# An antibody Fv against a DUF370 domain-containing protein

The target was a DUF370 domain-containing protein from Bacillota.

Target sequence: MFIHIGNNNTVLVKDIIAILDKDTVESSETTKNFIERLIKKGLLFNFEDKEIKSYVIIGSDNKNSKYGLYTSSISSQALYQRINR

Starting Fv, numbered sequentially along VH and along VL: VH: EVQLLESGGGLVQPGGSLRLSCAASGFTDDFHLMSWVRQAPGKGLEWVSSITNSGIFTYYADSVKGRFTISRDNSKNTLYLQMNSLRAEDTAVYYCARLLKASIFSFDPMDVWGQGTTVTVSS VL: QAVLTQPASLSASPGASASLTCTLRSGFNVGTRGIYWYQQKPGSPPQYLLRYKSDSDKQQGSGVPSRFSGSKDASANAGILLISGLQSEDEADYYCMIIHNSSFVFGGGTKLTVL

Here is the predicted structure of the unmutated complex.
């Protein structure tokens, strides 16, 4: 099952490791550092200079999927509702 | 400090191919996109393609999709642009440029540029 | 229709100020975006000047004088590059740029003449 995560990005639900709210990332030094390490390793799939509401981590590193970080302008709550309906 | 040097430009007939190279020095471990940006004679800047420092993600302008391939060899600190099916409108100076991400909330896009290499597509 | 529109040319006197505009197409909101500015002198590659999103979210390029600054005009849906205390070496082409859908989109550029 695919879901739309904003910015013309669609991902396979089974490949999602985590969906992190922007405010949660900003309030946790450990989480912020983890996201920054992913970015510094070149694992940021999309880049935007507009408001980010959530981060989506894809956990597969194979021929059909790449381990990587996506940014979304859709809140983590809204994305979870799309998955859990 | 980072320095970028492009090479591989030249004169080619329509339908031909060229491969551009960009040698990077003064490299850091920070996140960066490497990009190709072109400028036709007397015209403005046009982004062509980008690749992440990992090489995993690539991005292309619609005008070059299916004809150009960006790649990198991190062991040589070198960026490539394979250009196939060249057209007269591909005639330009091609710049190599770096984007640095300073934090999760900000970018310094294309903060380092090479001097450019000229591609001329003409019969 | 072009995403970013810049006037083709602008003239200003030494010591004066120049205000260069970068207007976003309908469907884009200048208020939510960083506007990036580049300077290019004849025969040279472009040079990054600055990014402006808001007064609390902006960045000056390395070695770029403080007389270069960014702002926005929300009513015109435009980014603005202000150059104060114009010097003859400020005569150049100026490009705005935004990041959109993992792409870099440049304006057509403004040629600034300092007379």
């Amino acid at each position: 099952m695919f879901i739309h995560i904003g910015n013309n990005n669609t991902v396979l639900v089974k490949d999602i490791i985590a969906i992190l709210d922007k405010d949660t990332v900003e309030s946790s030094e450990t989480t912020k550092n983890f996201i920054e390490r992913l970015i510094k390793k070149g694992l940021l799939f999309n880049f935007e200079d507009k408001e980010i509401k959530s981060y989506v981590i894809i956990g597969s590193d194979n021929k059909n999927s790449k381990y990587g970080l996506y940014t979304s302008s859709i809140s983590s709550q809204a994305l979870y509702q799309r998955i859990n309906r | 400090e980072v320095q970028l040097l492009e090479s591989g430009g030249g004169l080619v007939q329509p339908g031909g191919s060229l491969r551009l190279s960009c040698a990077a020095s003064g490299f850091t471990d920070d996140f960066h996109l490497m990009s190709w940006v072109r400028q036709a004679p007397g015209k403005g800047l046009e982004w062509v393609s980008s690749i992440t420092n990992s090489g995993i993600f690539t991005y292309y302008a619609d005008s070059v999709k299916g004809r150009f391939t960006i790649s990198r060899d991190n062991s040589k600190n070198t960026l490539y642009l394979q250009m196939n099916s060249l057209r007269a409108e591909d005639t330009a100076v091609y710049y190599c440029a770096r984007l640095l991400k300073a934090s999760i909330f900000s970018f310094d896009p294309m903060d380092v540029w090479g001097q450019g290499t000229t591609v001329t597509v003409s019969s | 229709q072009a995403v970013l529109t810049q006037p083709a040319s602008l003239s200003a006197s030494p010591g004066a100020s120049a205000s260069l505009t970068c207007t976003l197409r309908s469907g884009f909101n200048v208020g939510t975006r960083g506007i990036y500015w580049y300077q290019q002198k004849p025969g040279s590659p472009p040079q990054y000047l600055l990014r402006y999103k808001s007064d609390s979210d902006k960045q000056q390029g390395s070695g770029v004088p403080s007389r270069f600054s960014g702002s926005k005009d929300a009513s015109a849906n435009a980014g603005i590059l202000l150059i104060s205390g114009l010097q003859s070496e400020d005569e150049a082409d100026y490009y705005c740029m935004i990041i959109h859908n993992s792409s870099f989109v440049f304006g057509g550029g403004t040629k600034l003449t300092v007379l």

All structures and binding effects described here were predicted by computation, not measured.

## Trial 1

With alanine in place of VH Leu33, tyrosine in place of VH Asp108 and aspartate in place of VL Thr32, the modelled interface improved, and this became the parent sequence. VH Tyr108 lay against target Phe47, where aspartate had made no lasting contact, and VH Ala33 still touched that ring. VL Asp32 turned a glancing contact with target Lys50 into a salt bridge. Aromatic packing, charge pairing or both may have helped.

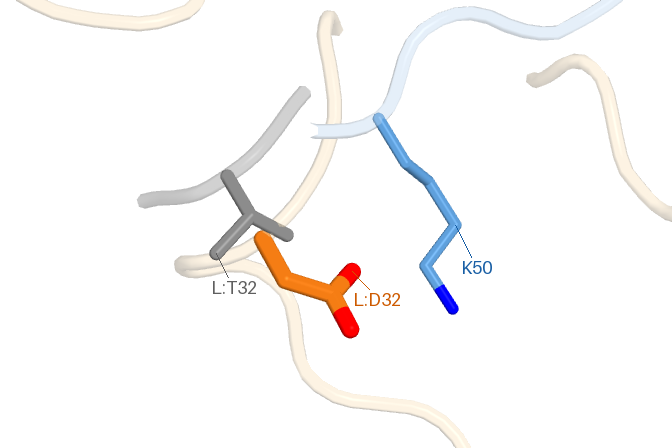
Aspartate (orange) in place of VL Thr32 (gray), with target Lys50 (blue). Here and below, any dashes link polar atoms that lie close in one sampled model; only those that persist from model to model count as bonds in the text.

## Trial 2

Glutamine in place of VH Ser54, leucine in place of VH Ile104 and phenylalanine in place of VL Tyr36 made the modelled interface deteriorate. The leucine kept the isoleucine's partners, while the glutamine left target Gly42 for Lys41 and Asn64. Lacking a hydroxyl, VL Phe36 could not hydrogen-bond to target Asp49, which also lost its salt bridge to VL Lys53. The polar changes seemed the likelier cause.

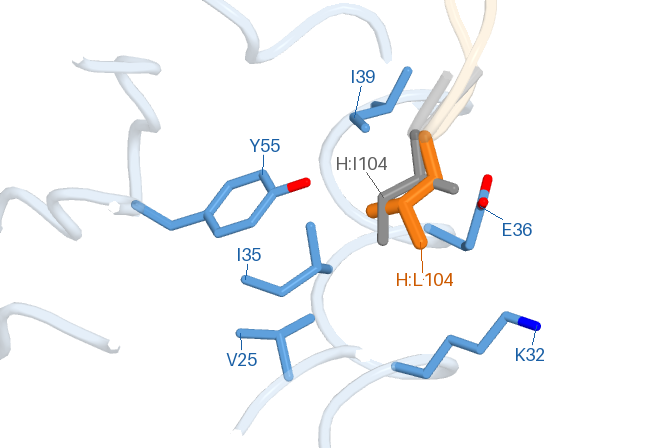
Leucine in place of VH Ile104, with target Lys32, Ile35, Glu36 and Tyr55.

## Trial 3

Alanine in place of VH Ser103 and arginine in place of VH Ile104 brought a severe deterioration. VH position 103 remained peripheral. The arginine paired with target Glu36, but gave up packing against Ile35 and Tyr55 and approached the like-charged Lys32. A salt bridge apparently could not replace a hydrophobic fit.

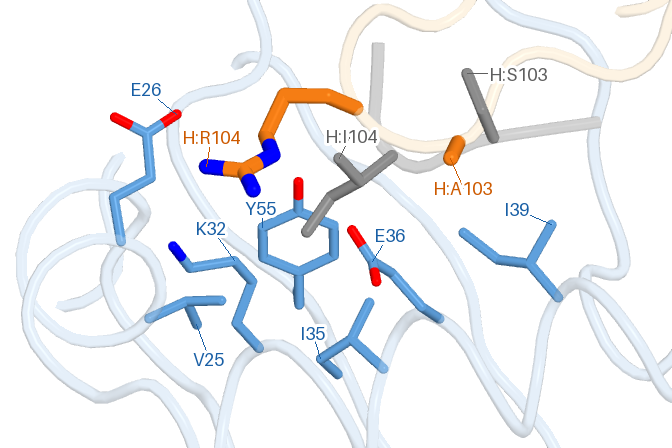
Alanine and arginine in place of VH Ser103 and Ile104, with target Lys32, Ile35, Glu36 and Tyr55.

## Trial 4

Asparagine in place of VH Thr52 and histidine in place of VH Phe105 improved the modelled interface, and both entered the parent sequence. The asparagine exchanged contact with target Phe47 for a hydrogen bond to the Gly42 backbone. The histidine reached target Glu26, where phenylalanine had lacked a regular partner, and VH Asn53 gained a bond to the target's Ile39 backbone. Neither mutation was tested alone.

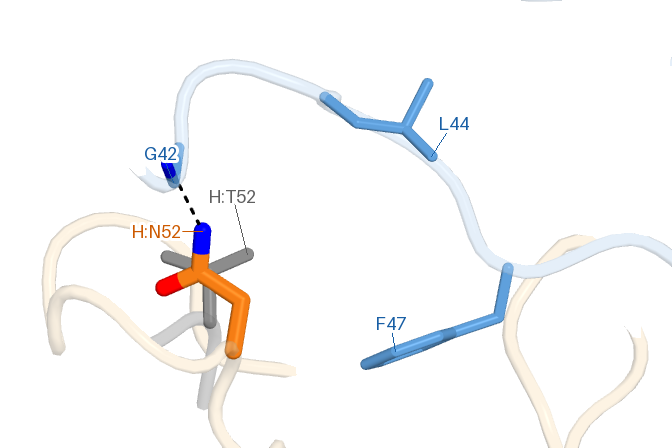
Asparagine in place of VH Thr52, with target Gly42, Leu44 and Phe47.

## Trial 5

Given asparagine in place of VH Ser54 and threonine in place of VH Tyr108, the modelled interface deteriorated. The hydrogen bond from VH position 54 moved along the target backbone from Gly42 to Lys41. Threonine only grazed target Phe47, probably being too short to stand in for a ring.

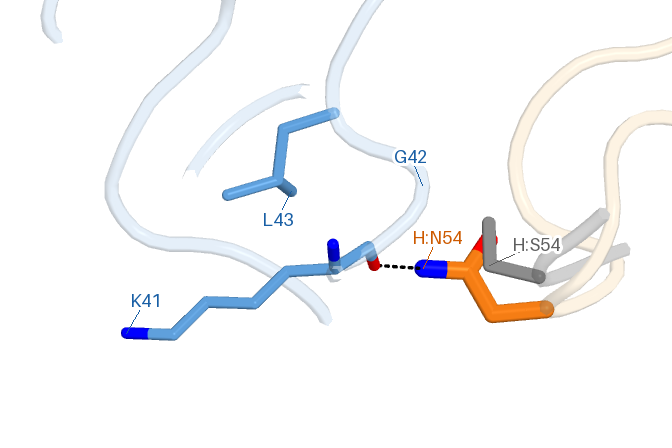
Asparagine in place of VH Ser54, with target Lys41, Gly42 and Leu43.

## Trial 6

Proline in place of VH Ala102 accompanied isoleucine in place of VH Tyr108, and the modelled interface deteriorated. Neither new residue engaged the target. The alanine had only brushed target Ile39, so losing the tyrosine's packing against Phe47 plausibly mattered more, although proline may also have constrained the loop.

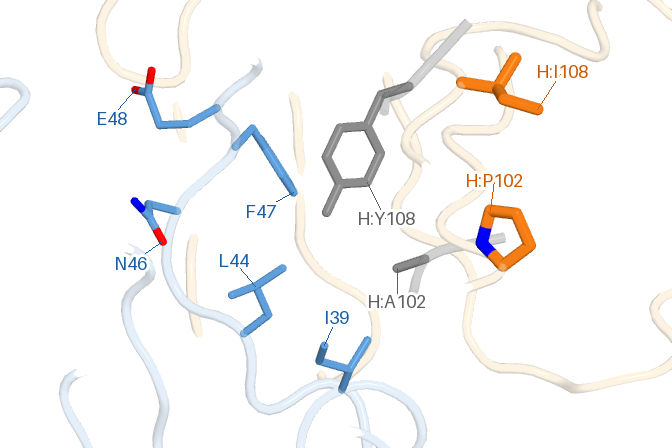
Proline and isoleucine in place of VH Ala102 and Tyr108, with target Ile39, Phe47 and Glu48.

## Trial 7

Arginine in place of VH Ile56 and leucine in place of VH Phe57 left the modelled interface essentially unchanged, and neither was kept. The leucine held target Phe45 but released Leu43 and Leu44. The arginine settled against target Leu43, which isoleucine had scarcely reached, perhaps offsetting the loss.

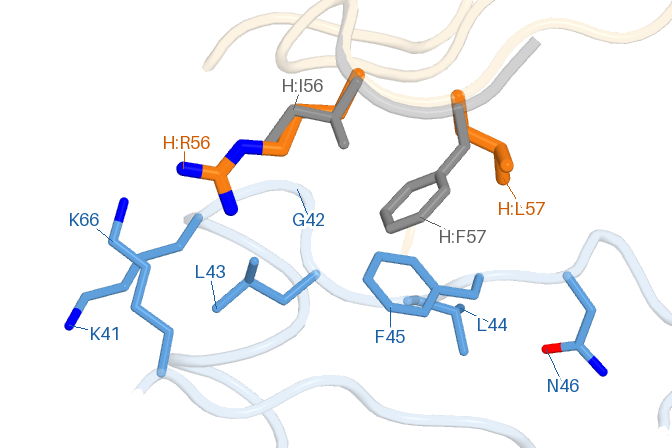
Arginine and leucine in place of VH Ile56 and Phe57, with target Leu43, Leu44 and Phe45.

## Trial 8

With serine in place of VL Gly31 and leucine in place of VL Lys53, the modelled interface held about level, and the parent sequence stood. Neither new residue found a lasting partner. Little was surrendered, since the glycine had none and the lysine by then only skimmed target Asp49, Lys50 and Glu51.

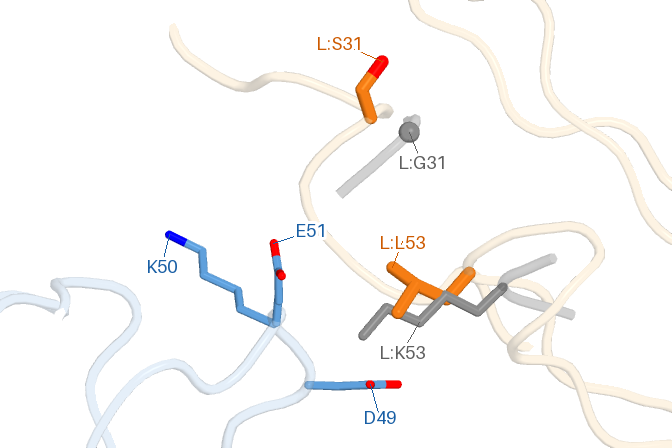
Serine and leucine in place of VL Gly31 and Lys53, with target Asp49, Lys50 and Glu51.

## Trial 9

Asparagine went in place of each of VH Ile56, VH Ile104 and VL Arg51. The modelled interface deteriorated sharply. VH Asn56 picked up target Phe45, but VH position 104 lost its hold on target Lys32, Ile35, Glu36 and Tyr55, and VL position 51 its salt bridge to target Asp49. Removing hydrophobic and charged anchors together probably outweighed the gain.

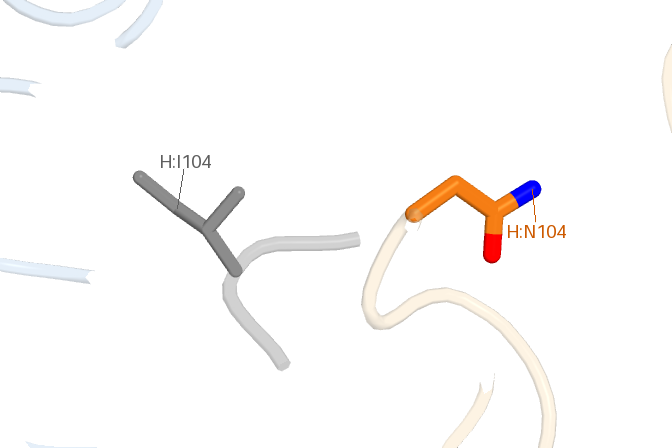
Asparagine in place of VH Ile104, with the old binder laid onto the new pose and no target residue near enough to draw.

## Trial 10

Asparagine in place of VH Ser106 and tryptophan in place of VL Arg33 led to a deterioration. The asparagine met target Ile52, whereas serine had merely grazed Glu48. Tryptophan removed a like charge beside target Lys50 and kept the packing there, but the neighbouring VL Asp32 salt bridge disappeared, as did the VH Ile104 backbone bond to target Tyr55. These indirect losses may have dominated.

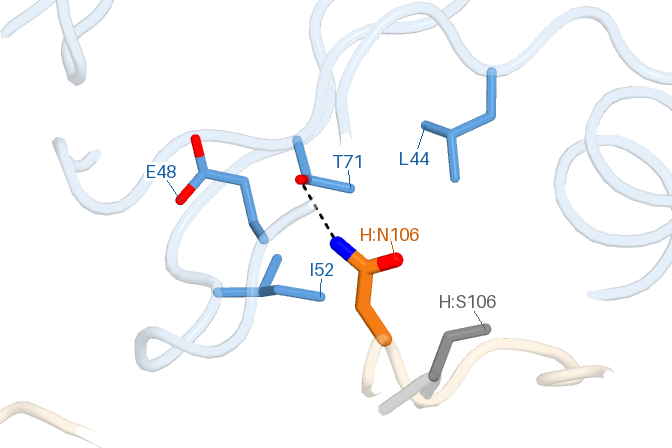
Asparagine in place of VH Ser106, with target Leu44, Glu48, Ile52 and Thr71.

## Trial 11

When threonine went in place of VH Asn53 and tyrosine in place of VL Asn101, the modelled interface deteriorated. The tyrosine preserved contact with target Asn7 and Asn8. The threonine bonded to the target backbone at Gly42 instead of Ile39 and Lys40, suggesting that the longer amide better suited this helix end.

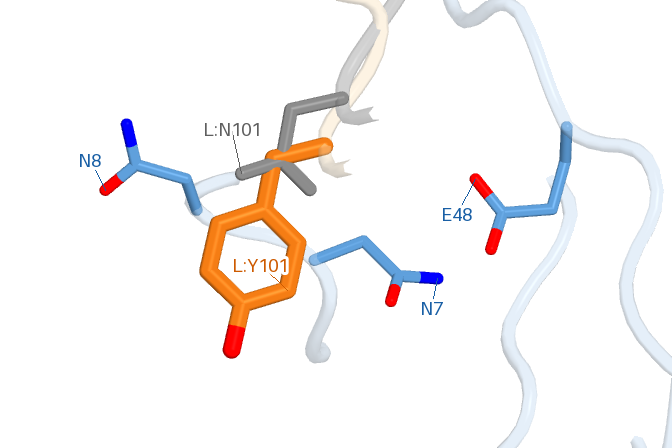
Tyrosine in place of VL Asn101, with target Asn7, Asn8 and Glu48.

## Trial 12

This trial combined leucine in place of VH Ser50, valine in place of VH Ile51 and arginine in place of VL Ser102. The modelled interface deteriorated. Leucine added packing against target Phe45 and Phe47, though VH Ala33 and VH Leu99 lost the latter ring, and valine stayed clear of the target. Arginine paired with target Glu48 but forfeited the serine's bonds to the Phe47 backbone. The larger residues may have crowded this site.

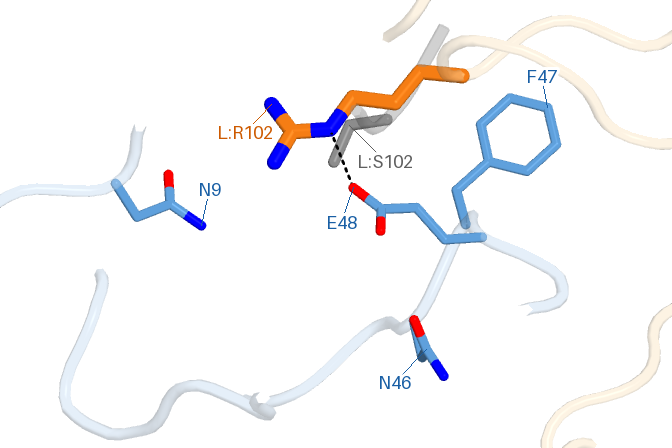
Arginine in place of VL Ser102, with target Asn9, Asn46, Phe47 and Glu48.

## Trial 13

With asparagine in place of VH Ser54, isoleucine in place of VH Tyr108 and arginine in place of VL Ser103, the modelled interface deteriorated greatly. VH position 54 lost its bond to target Gly42, and VH position 108 its packing against target Phe47. VL position 103 had no persistent contact before or after, leaving its role unexplained.

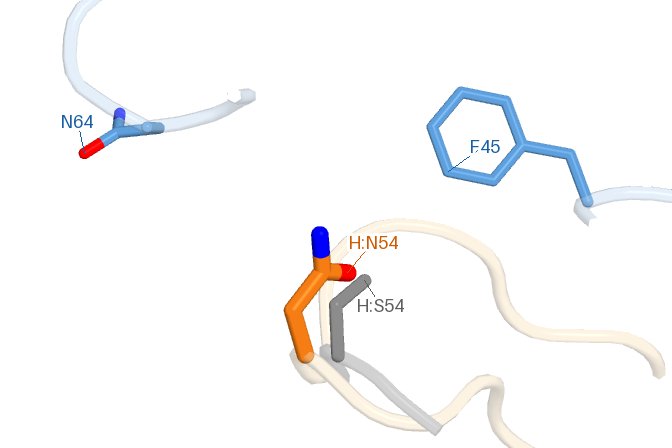
Asparagine in place of VH Ser54, with target Phe45 and Asn64 and the old binder laid onto the new pose.

## Trial 14

Valine in place of VH Phe57 and phenylalanine in place of VL Lys53 improved the modelled interface, and both were carried forward. The valine retained only target Phe45, releasing Leu43 and Leu44, while VH Asn52 gained a bond to the target's Leu44 backbone. VL Phe53 rested against target Lys50, which lysine had hardly touched. Leucine at either position had accompanied no gain, so valine's compactness or the ring's broad face may have counted.

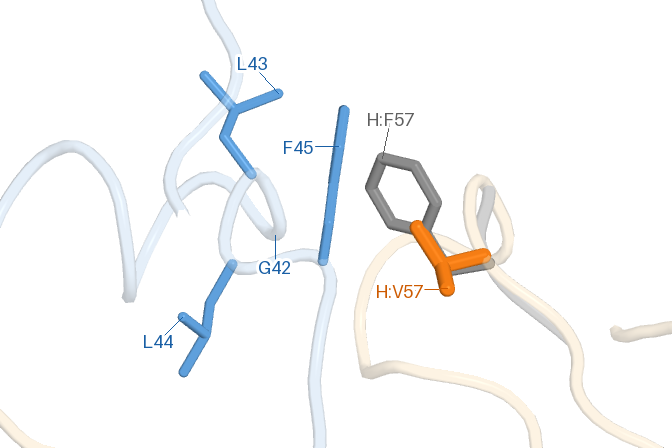
Valine in place of VH Phe57, with target Gly42, Leu43, Leu44 and Phe45.

## Trial 15

Arginine in place of VH Tyr108, asparagine in place of VL Gly34 and glutamate in place of VL His100 caused the modelled interface to deteriorate. The arginine kept target Phe47 but lost Glu48. Target Asp49 lost both its backbone bond with VL position 34 and its salt bridge with VL Arg51. It also faced a probably repulsive glutamate, whereas histidine had only brushed target Glu48.

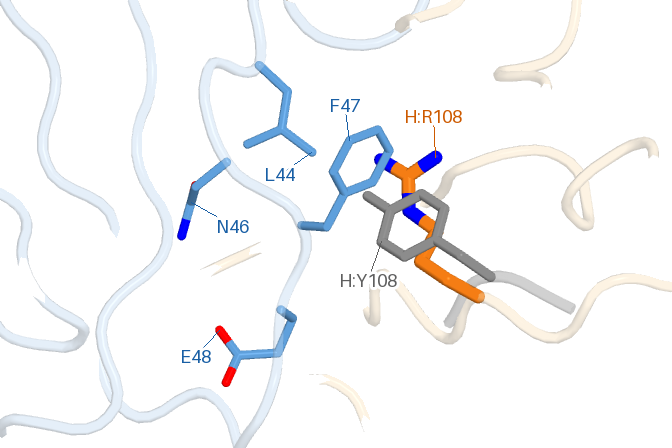
Arginine in place of VH Tyr108, with target Leu44, Asn46, Phe47 and Glu48.

## What the predictions favored

The best design came from trial 14, with a modelled interface greatly improved over the start. Its mutations were VH Ala33, Asn52, Val57, His105 and Tyr108, and VL Asp32 and Phe53.

Final sequence: VH: EVQLLESGGGLVQPGGSLRLSCAASGFTDDFHAMSWVRQAPGKGLEWVSSINNSGIVTYYADSVKGRFTISRDNSKNTLYLQMNSLRAEDTAVYYCARLLKASIHSFYPMDVWGQGTTVTVSS VL: QAVLTQPASLSASPGASASLTCTLRSGFNVGDRGIYWYQQKPGSPPQYLLRYFSDSDKQQGSGVPSRFSGSKDASANAGILLISGLQSEDEADYYCMIIHNSSFVFGGGTKLTVL

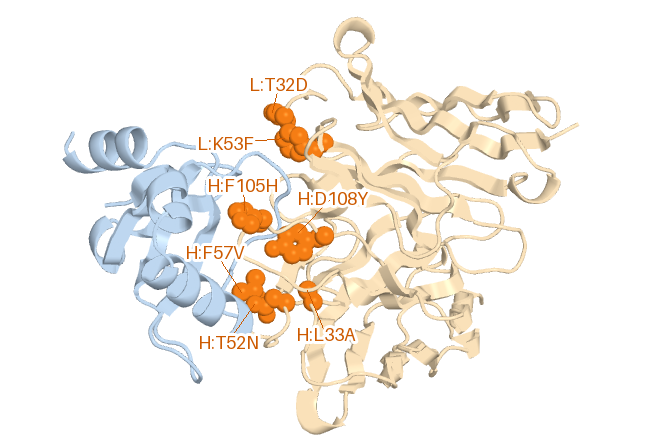
The final complex, with the target pale blue, the binder pale orange and side chains differing from the start as orange spheres.

Because mutations came in groups, individual preferences remained inferences. The predictions favored a largely hydrophobic enclosure for target Phe47, including VH Tyr59, Leu99 and Tyr108 and VL Ile99 and Phe104, with small residues at VH 33, VH 50 and VL 102. The target backbone from Ile39 to Leu44 suited the short polar side chains of VH Asn52, Asn53 and Ser54, while the patch at target Ile35 and Tyr55 suited an aliphatic residue at VH 104.

Target Asp49 was best served by the VL Gly34 backbone, the VL Tyr36 hydroxyl and the VL Arg51 charge, and target Lys50 by an acid at VL 32 and a ring at VL 53. The predictions disfavored designs with polar or charged residues at VH 104, nonaromatic residues at VH 108, amides at VH 54, an acid beside target Asp49, or salt bridges gained at the expense of packing and backbone hydrogen bonds.